# Reading an antibody interface with the toxin RelE

The target is the addiction module toxin RelE from the Parcubacteria group: MYRVVLSRRYKTALKRFSRHKNFDQQLLENIVDTLARGESLLPKHHDHQLTGESQEYRECHVKNNILLMYQKHEDILLLLLVDLGTHDDLFR

The starting binder is an antibody Fv: VH: QVQLVQSGAEVKKPGASVKVSCKASGYISLLSSINWVRQAPGQGLEWMGWIGFGDGITDYAQKVQGRVTMTADTSTSTAYMDLRSLRSDDTAVYYCARYSFLSPHRNFAVWGQGTTVTVSS VL: DIVMTQTPLSLSVTPGQPASISCKSSQSLVDDDGDTLLYWYLQKPGQPPQLLIYEASNRASGVPDRFSGSGSGTDFTLKISRVEAEDVGIYYCMQTLEKRYTFGQGTKVEIK

Predicted complex (target, then binder):
Amino acid sequence: MYRVVLSRRYKTALKRFSRHKNFDQQLLENIVDTLARGESLLPKHHDHQLTGESQEYRECHVKNNILLMYQKHEDILLLLLVDLGTHDDLFR
Amino acid sequence: QVQLVQSGAEVKKPGASVKVSCKASGYISLLSSINWVRQAPGQGLEWMGWIGFGDGITDYAQKVQGRVTMTADTSTSTAYMDLRSLRSDDTAVYYCARYSFLSPHRNFAVWGQGTTVTVSS
Amino acid sequence: DIVMTQTPLSLSVTPGQPASISCKSSQSLVDDDGDTLLYWYLQKPGQPPQLLIYEASNRASGVPDRFSGSGSGTDFTLKISRVEAEDVGIYYCMQTLEKRYTFGQGTKVEIK
């Protein structure tokens, strides 16, 4: 079981998105639980490593155009939730 | 959007045990805790302890330490609170409440309806 | 454990008049991100507690604007600008800074 750590960027974004009626908090929790167990996400979440200067990060699709950006540190069993938002939010 | 539904009222004699259930109506995160809070007639809220839903780690209030066991069954999304060696001053309404580490506001977002436990001779 | 102390423990208010409830914590409730983890709940007769104010000053969804929370650090206040009959119940402050969550003793609000 990975230990989950939330970045400040992630916490701030979560508060912003939690105000939207279409935000699916339960789905996000399910995705994070799956990652914390060390299990693979379903194909619909398009989980992948980013490229270029962001290659230390992974992203997956939550729902609608909302993405979760994260890191997995297998050596210390740490899952860092880095950011949450649209592509524009994450990569501006 | 998650609802917590608790088991029904109980009447017990001193020295008996009671086990109250708290079932979530939807998915509950492994990073959630289920907190148990009781309220004696005419009294305030008393936190009894919590159980981590995914890891089963517990922390109990000093007043009930040694008499309480909290458990969780992730396959049925149900938490349980077992209080032993009941005394008349354990007469209370027992609530479960969910806390999620992933919640944006870090509070008890959802409460069960309460379970009345009456301990009388 | 963080001790939460409410004053007064009981309040009898004429309808339409203001009410003010104080909550004091034994240590600061500000976390590493600068968020104040102090919450106000109302328990109406025969009901479970319901959230009024989160993070010291933010009204929960559906809470009328006559309710306001203020304060920081260790000293917090809940104000009701004009008390109505539906506001009767017991008000609790709660902290979630530490995982051993604690409540104030409660403040019973009644109508004269």

Binder residues carry HC (heavy chain) or LC (light chain), and unprefixed residues belong to RelE. Numbering runs sequentially along each chain and follows no antibody scheme. All structures and binding changes here are computed, not measured.

## The site

The site has an acidic helical face bearing E29 and D33, with Q25, Q26 and N30 alongside. V4 and L6, on a strand, and L14 and V32, on helices, supply nonpolar surface. R8, K11, K15 and R19 form a basic stretch.

At the start, HC Y27, HC S29 and the backbone of HC L30 hydrogen-bond to D33. In CDR-H3, HC R98 and HC S100 engage E29, and HC L102 rests against E29 and V32. LC D33, LC D35 and LC E55 make salt bridges to the basic stretch.

Each round makes one or more replacements in the parent, the best design so far, and is judged against it.

## The heavy-chain loops and the helices

Round 1 combines HC L31H with HC R106L, and predicted binding is improved. The histidine keeps the old leucine's contact with V4 and adds a hydrogen bond to D33. At HC 106, a positive charge close to K11 gives way to a leucine touching Q25. Nearby, HC P104 leaves L14, K15 and S18, while HC H105 meets L14 and HC S103 bonds to E29. The added bonds and the relief of repulsion may both help, but the replacements cannot be credited separately. Both carry forward.

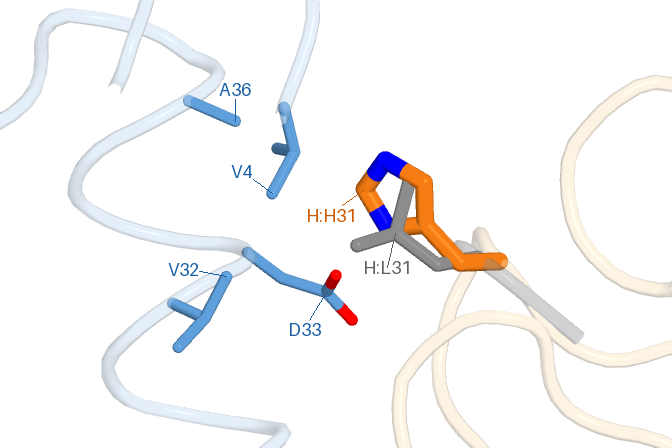
HC L31H near V4 and D33, with the old side chain in gray, the new one in orange and target residues in blue. In every panel, a dashed line is a polar contact in that particular model; the text goes by what most predictions agree on, which may be fewer bonds.

In round 2, HC S103Q is predicted to be beneficial. Serine offers only a hydrogen bond to E29. Glutamine keeps it, reaches the backbone of Q25 and lies along both residues, while HC L102 gains contact with V4 and a backbone hydrogen bond to Y10. The longer side chain probably fills space that serine leaves open. This design becomes the parent.

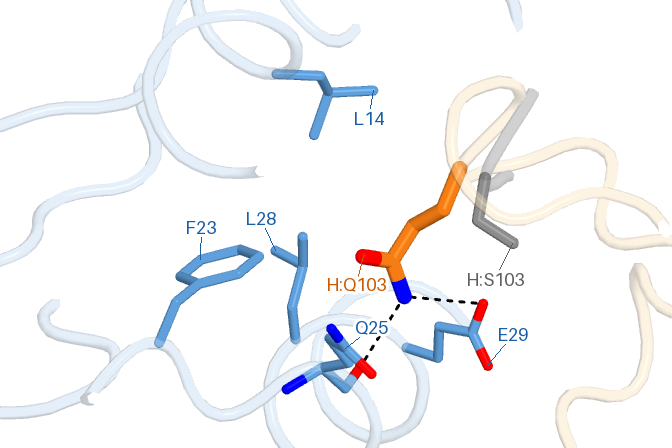
HC S103Q with L14, Q25 and E29.

Round 3 tries HC Q103W, which is predicted to bind more weakly. Tryptophan spreads over L14, S18, F23, Q25, L28 and E29, but glutamine's hydrogen bonds disappear and HC L102 loses V4. Broader contact apparently does not repay the cost of fitting so large a ring. The parent stands.

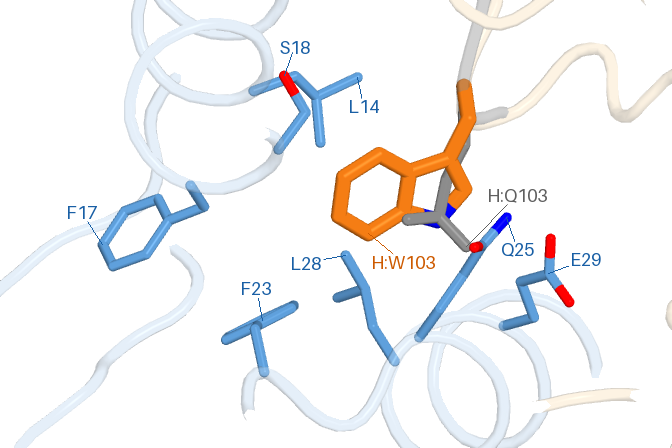
HC Q103W among L14, S18, F23, Q25, L28 and E29.

With HC L102Y and HC Q103Y in round 4, the modelled interface deteriorates sharply. HC Y102 retains leucine's contacts and extends to D33, forming a hydrogen bond. HC Y103 reaches L14, F23 and L28 and still bonds to the Q25 backbone, though no longer to E29. Adjacent rings may crowd the loop, but this pair alone cannot assign the blame. Neither is kept.

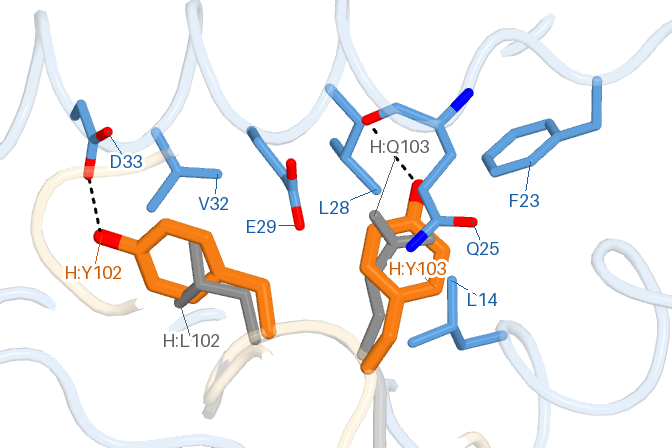
HC L102Y and HC Q103Y with L14, Q25, E29, V32 and D33.

Round 5 makes HC L102Y alone, and it is predicted to bind far worse. Tyrosine again keeps V4, E29 and V32 and bonds to D33, while HC L30 stops resting against D33. This replacement is thus enough for a large loss, perhaps because it intrudes where CDR-H1 already surrounds the aspartate. Leucine stays.

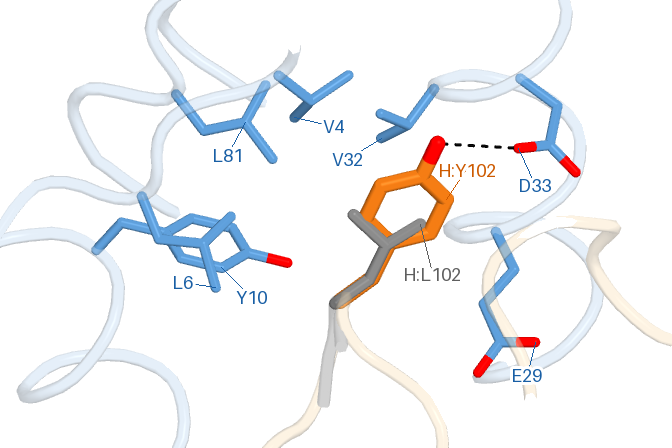
HC L102Y beside V4, E29, V32 and D33.

Round 6 introduces HC Q103V, and the design is predicted to bind more tightly. Valine gives up glutamine's hydrogen bonds and sits against L14 and Q25. HC H105 gains contact with K15 and a hydrogen bond to S18, although some contacts elsewhere lapse, including a salt bridge from LC D35 to R8. Tryptophan also reaches L14 and brings the same HC H105 gains, so valine's advantage is plausibly nonpolar contact without bulk. HC V103 enters the parent.

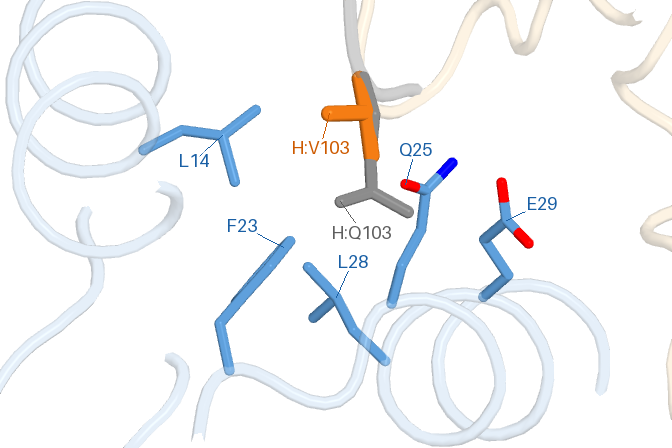
HC Q103V with L14, F23, Q25, L28 and E29.

HC L102R, in round 7, is predicted to be strongly deleterious. Arginine still touches V4, E29 and V32 and forms a salt bridge with D33. However, the backbone bond to Y10 goes, HC L30 and HC H31 lose their hydrogen bonds to D33, and HC H31 leaves V4. The charge is complementary, but it seems to displace the aspartate's existing partners. The replacement is dropped.

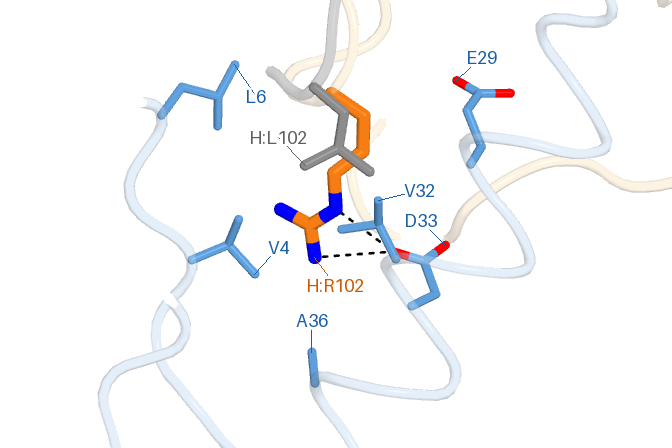
HC L102R near V4, E29, V32 and D33.

Round 8 returns to HC L102Y, now beside HC V103, and predicted binding is reduced. Tyrosine once more adds D33 to leucine's contacts, and this time HC H31 loses V4. Since the penalty persists with a smaller neighbour, the likely problem is tyrosine's own fit. The parent keeps leucine.

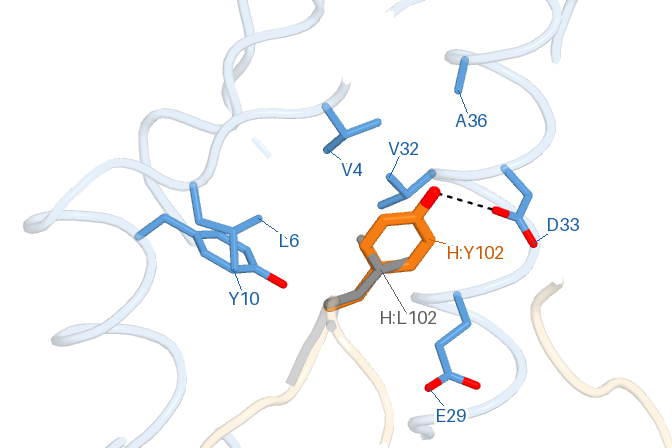
HC L102Y with V4, Y10, E29, V32 and D33.

## The basic stretch and the acidic face

In round 9, LC N58Y is predicted to be neutral. This CDR-L2 asparagine only grazes R19, and tyrosine finds no lasting contact with RelE. The position appears too peripheral for the ring to matter, and the parent is retained.

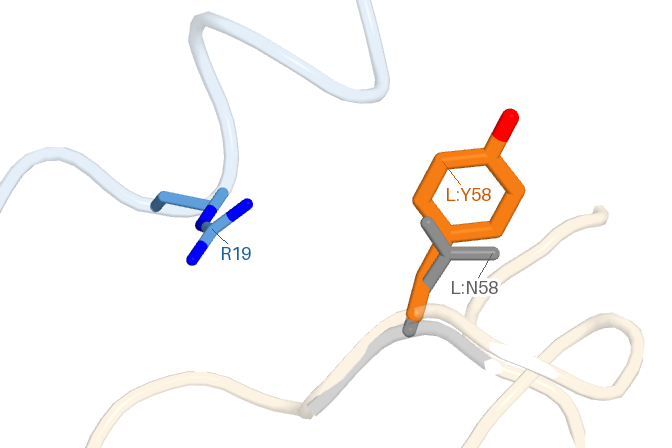
LC N58Y and the target's R19.

Round 10 pairs HC R98Q with HC L102F, and the design is predicted to bind much more weakly. Glutamine gives up arginine's salt bridge and merely brushes Q25 and E29. Phenylalanine keeps leucine's contacts and extends to D33, while HC H31 loses V4, as in round 8. The missing charge pair, the ring or both could be responsible. Neither replacement is adopted.

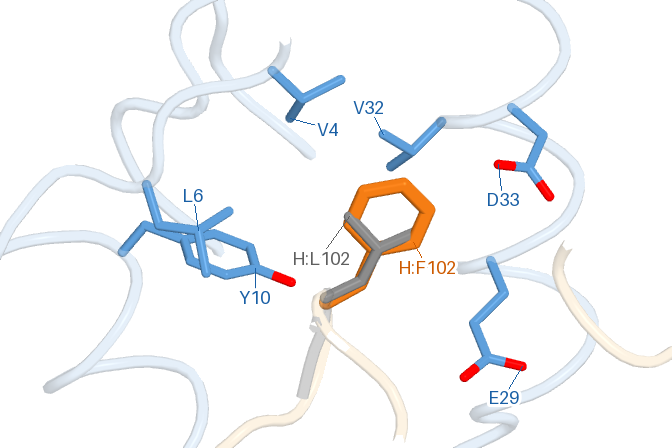
HC L102F among V4, L6, E29, V32 and D33.

With HC S100T in round 11, the modelled interface deteriorates. Threonine preserves serine's hydrogen bond to E29 and adds close contact with that residue. Nothing is visibly lost, so the contacts do not explain the result. Serine remains.

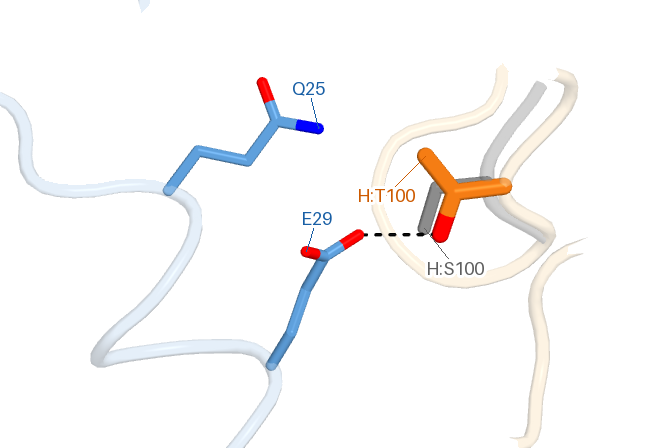
HC S100T beside Q25 and E29.

Round 12 makes HC H31L and HC H105K, and predicted binding is greatly reduced. Leucine still touches V4, but its side chain cannot hydrogen-bond to D33. Lysine keeps the bond to S18, yet loses histidine's contacts with L14 and K15 and places a positive charge near R19. Each change has a plausible cost, and their shares are unknown. Both histidines stay.

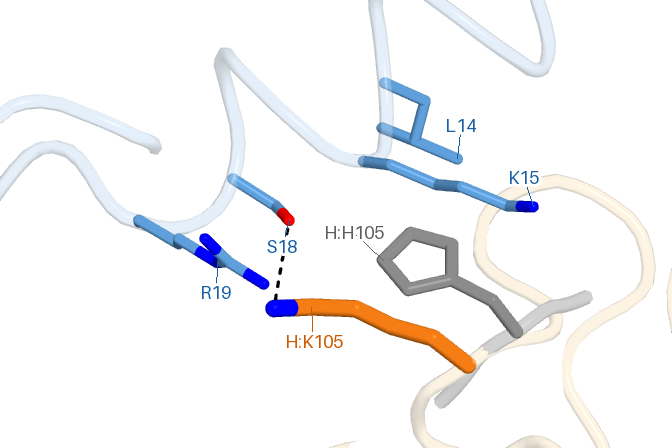
HC H105K with L14, K15, S18 and R19.

Together, HC S29H and HC P104D in round 13 are predicted to be highly deleterious. Where serine meets only E29 and D33, histidine hydrogen-bonds to E29, N30, D33 and the Q26 backbone, but HC Y27 no longer lies against E29 and D33. Aspartate loses proline's contact with L6 and finds no stable substitute. Removing proline may also loosen the loop, though neither replacement is tested alone. The pair is discarded.

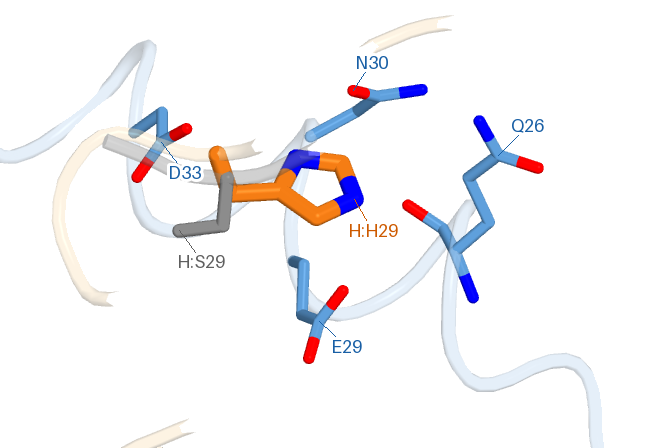
HC S29H facing Q26, E29, N30 and D33.

Round 14 tests LC D33Y, and predicted binding is essentially unchanged. The backbone hydrogen bond to R8 survives, while the salt bridge to K11 is exchanged for tyrosine lying against R8. These interactions may be of similar worth, since exposed salt bridges often contribute little. The parent keeps aspartate.

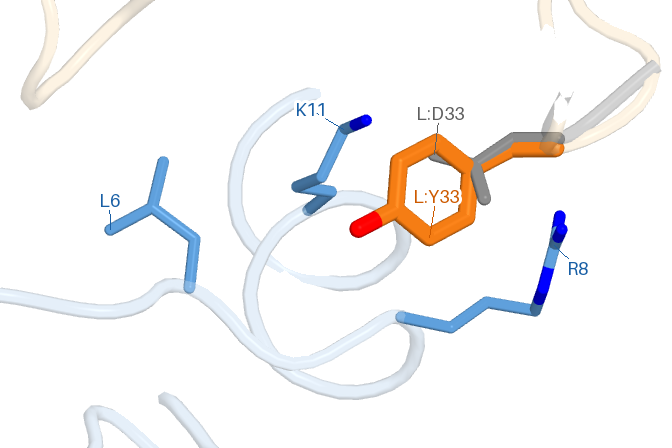
LC D33Y near L6, R8 and K11.

HC V103T, in round 15, is predicted to bind far worse. Threonine has nearly valine's shape, with a hydroxyl in place of a methyl. It keeps Q25 but trades L14 for E29, and LC D35 switches its salt bridge from K15 to K11. The loss suggests that a short side chain here needs to be nonpolar to engage L14, lacking the reach for glutamine's hydrogen bonds. Valine is retained.

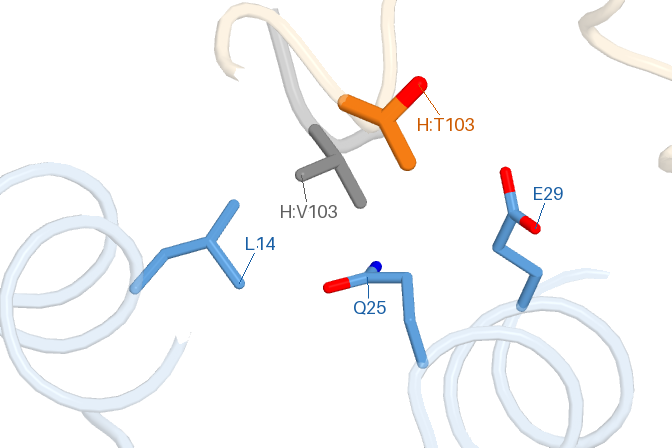
HC V103T with L14, Q25 and E29.

## Tyrosines near K15 and N30

Round 16 makes the framework replacement LC Y54F, which is predicted to be neutral. Tyrosine only skims K15 and R19, whereas phenylalanine settles against K15. The hydroxyl seems to matter little, and the parent stands.

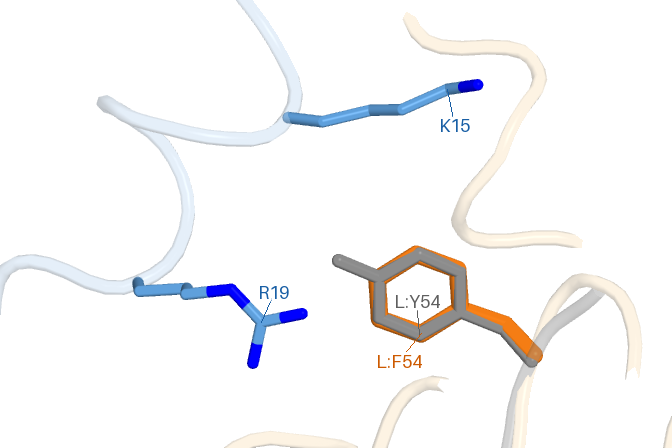
LC Y54F beside K15 and R19.

In round 17, HC Y27S is predicted to bind about as well as the parent. Serine gives up the ring's contacts with E29, N30 and D33 and the hydrogen bond to D33. It keeps the backbone bond to Q26 and adds a bond to N30, while LC Y54 bonds to R19. These gains may offset the losses. The replacement is not carried forward.

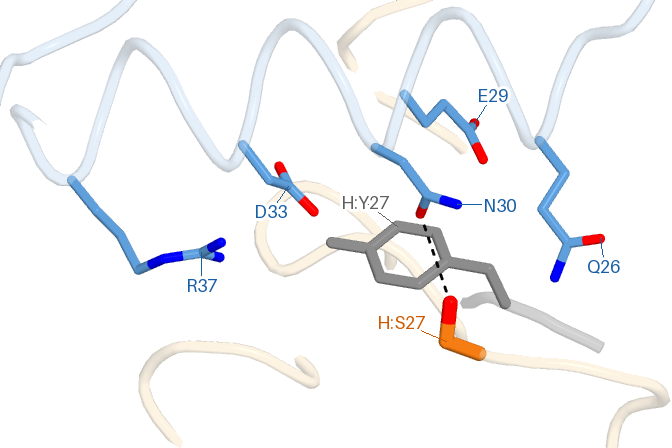
HC Y27S with Q26, E29, N30 and D33.

## The interface as a whole

The best design is the one from round 6, which is predicted to bind far more tightly than the start and has a confidently modelled interface. Its net changes are HC L31H, HC S103V and HC R106L.

Its sequence is: VH: QVQLVQSGAEVKKPGASVKVSCKASGYISLHSSINWVRQAPGQGLEWMGWIGFGDGITDYAQKVQGRVTMTADTSTSTAYMDLRSLRSDDTAVYYCARYSFLVPHLNFAVWGQGTTVTVSS VL: DIVMTQTPLSLSVTPGQPASISCKSSQSLVDDDGDTLLYWYLQKPGQPPQLLIYEASNRASGVPDRFSGSGSGTDFTLKISRVEAEDVGIYYCMQTLEKRYTFGQGTKVEIK

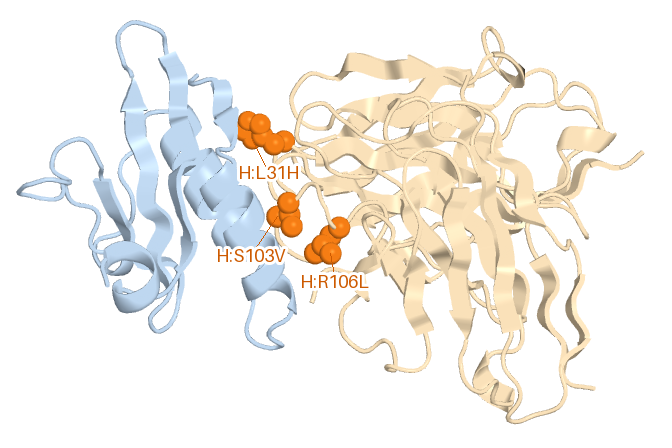
The whole final complex, with RelE in pale blue, the binder in pale orange and the side chains that differ from the start as orange spheres.

On the acidic face, the predictions favor a close-fitting polar network. HC R98 and HC S100 supply a positive charge and a small hydroxyl to E29, while HC S29, HC H31 and the HC L30 backbone hydrogen-bond to D33. Among these positions, only the preference for serine over threonine at HC 100 is tested in isolation.

The clearest preferences lie in CDR-H3, where the predictions favor modest aliphatic side chains: leucine at HC 102 against V4 and V32, and valine at HC 103 against L14 and Q25. Paired replacements give weaker support to proline at HC 104 beside L6, histidine at HC 105 beside L14, K15 and S18, and an uncharged residue at HC 106. Acidic LC D35 and LC E55 complement K15, while LC 33, LC 54, LC 58 and HC 27 each tolerate the replacement tried.

The predictions argue against long or aromatic side chains at HC 102 that reach D33, against a large ring or a short polar side chain at HC 103, and, less certainly, against positive charges near K11 or R19. On this target, an added contact is a poor guide to predicted binding unless the neighbouring contacts are weighed too.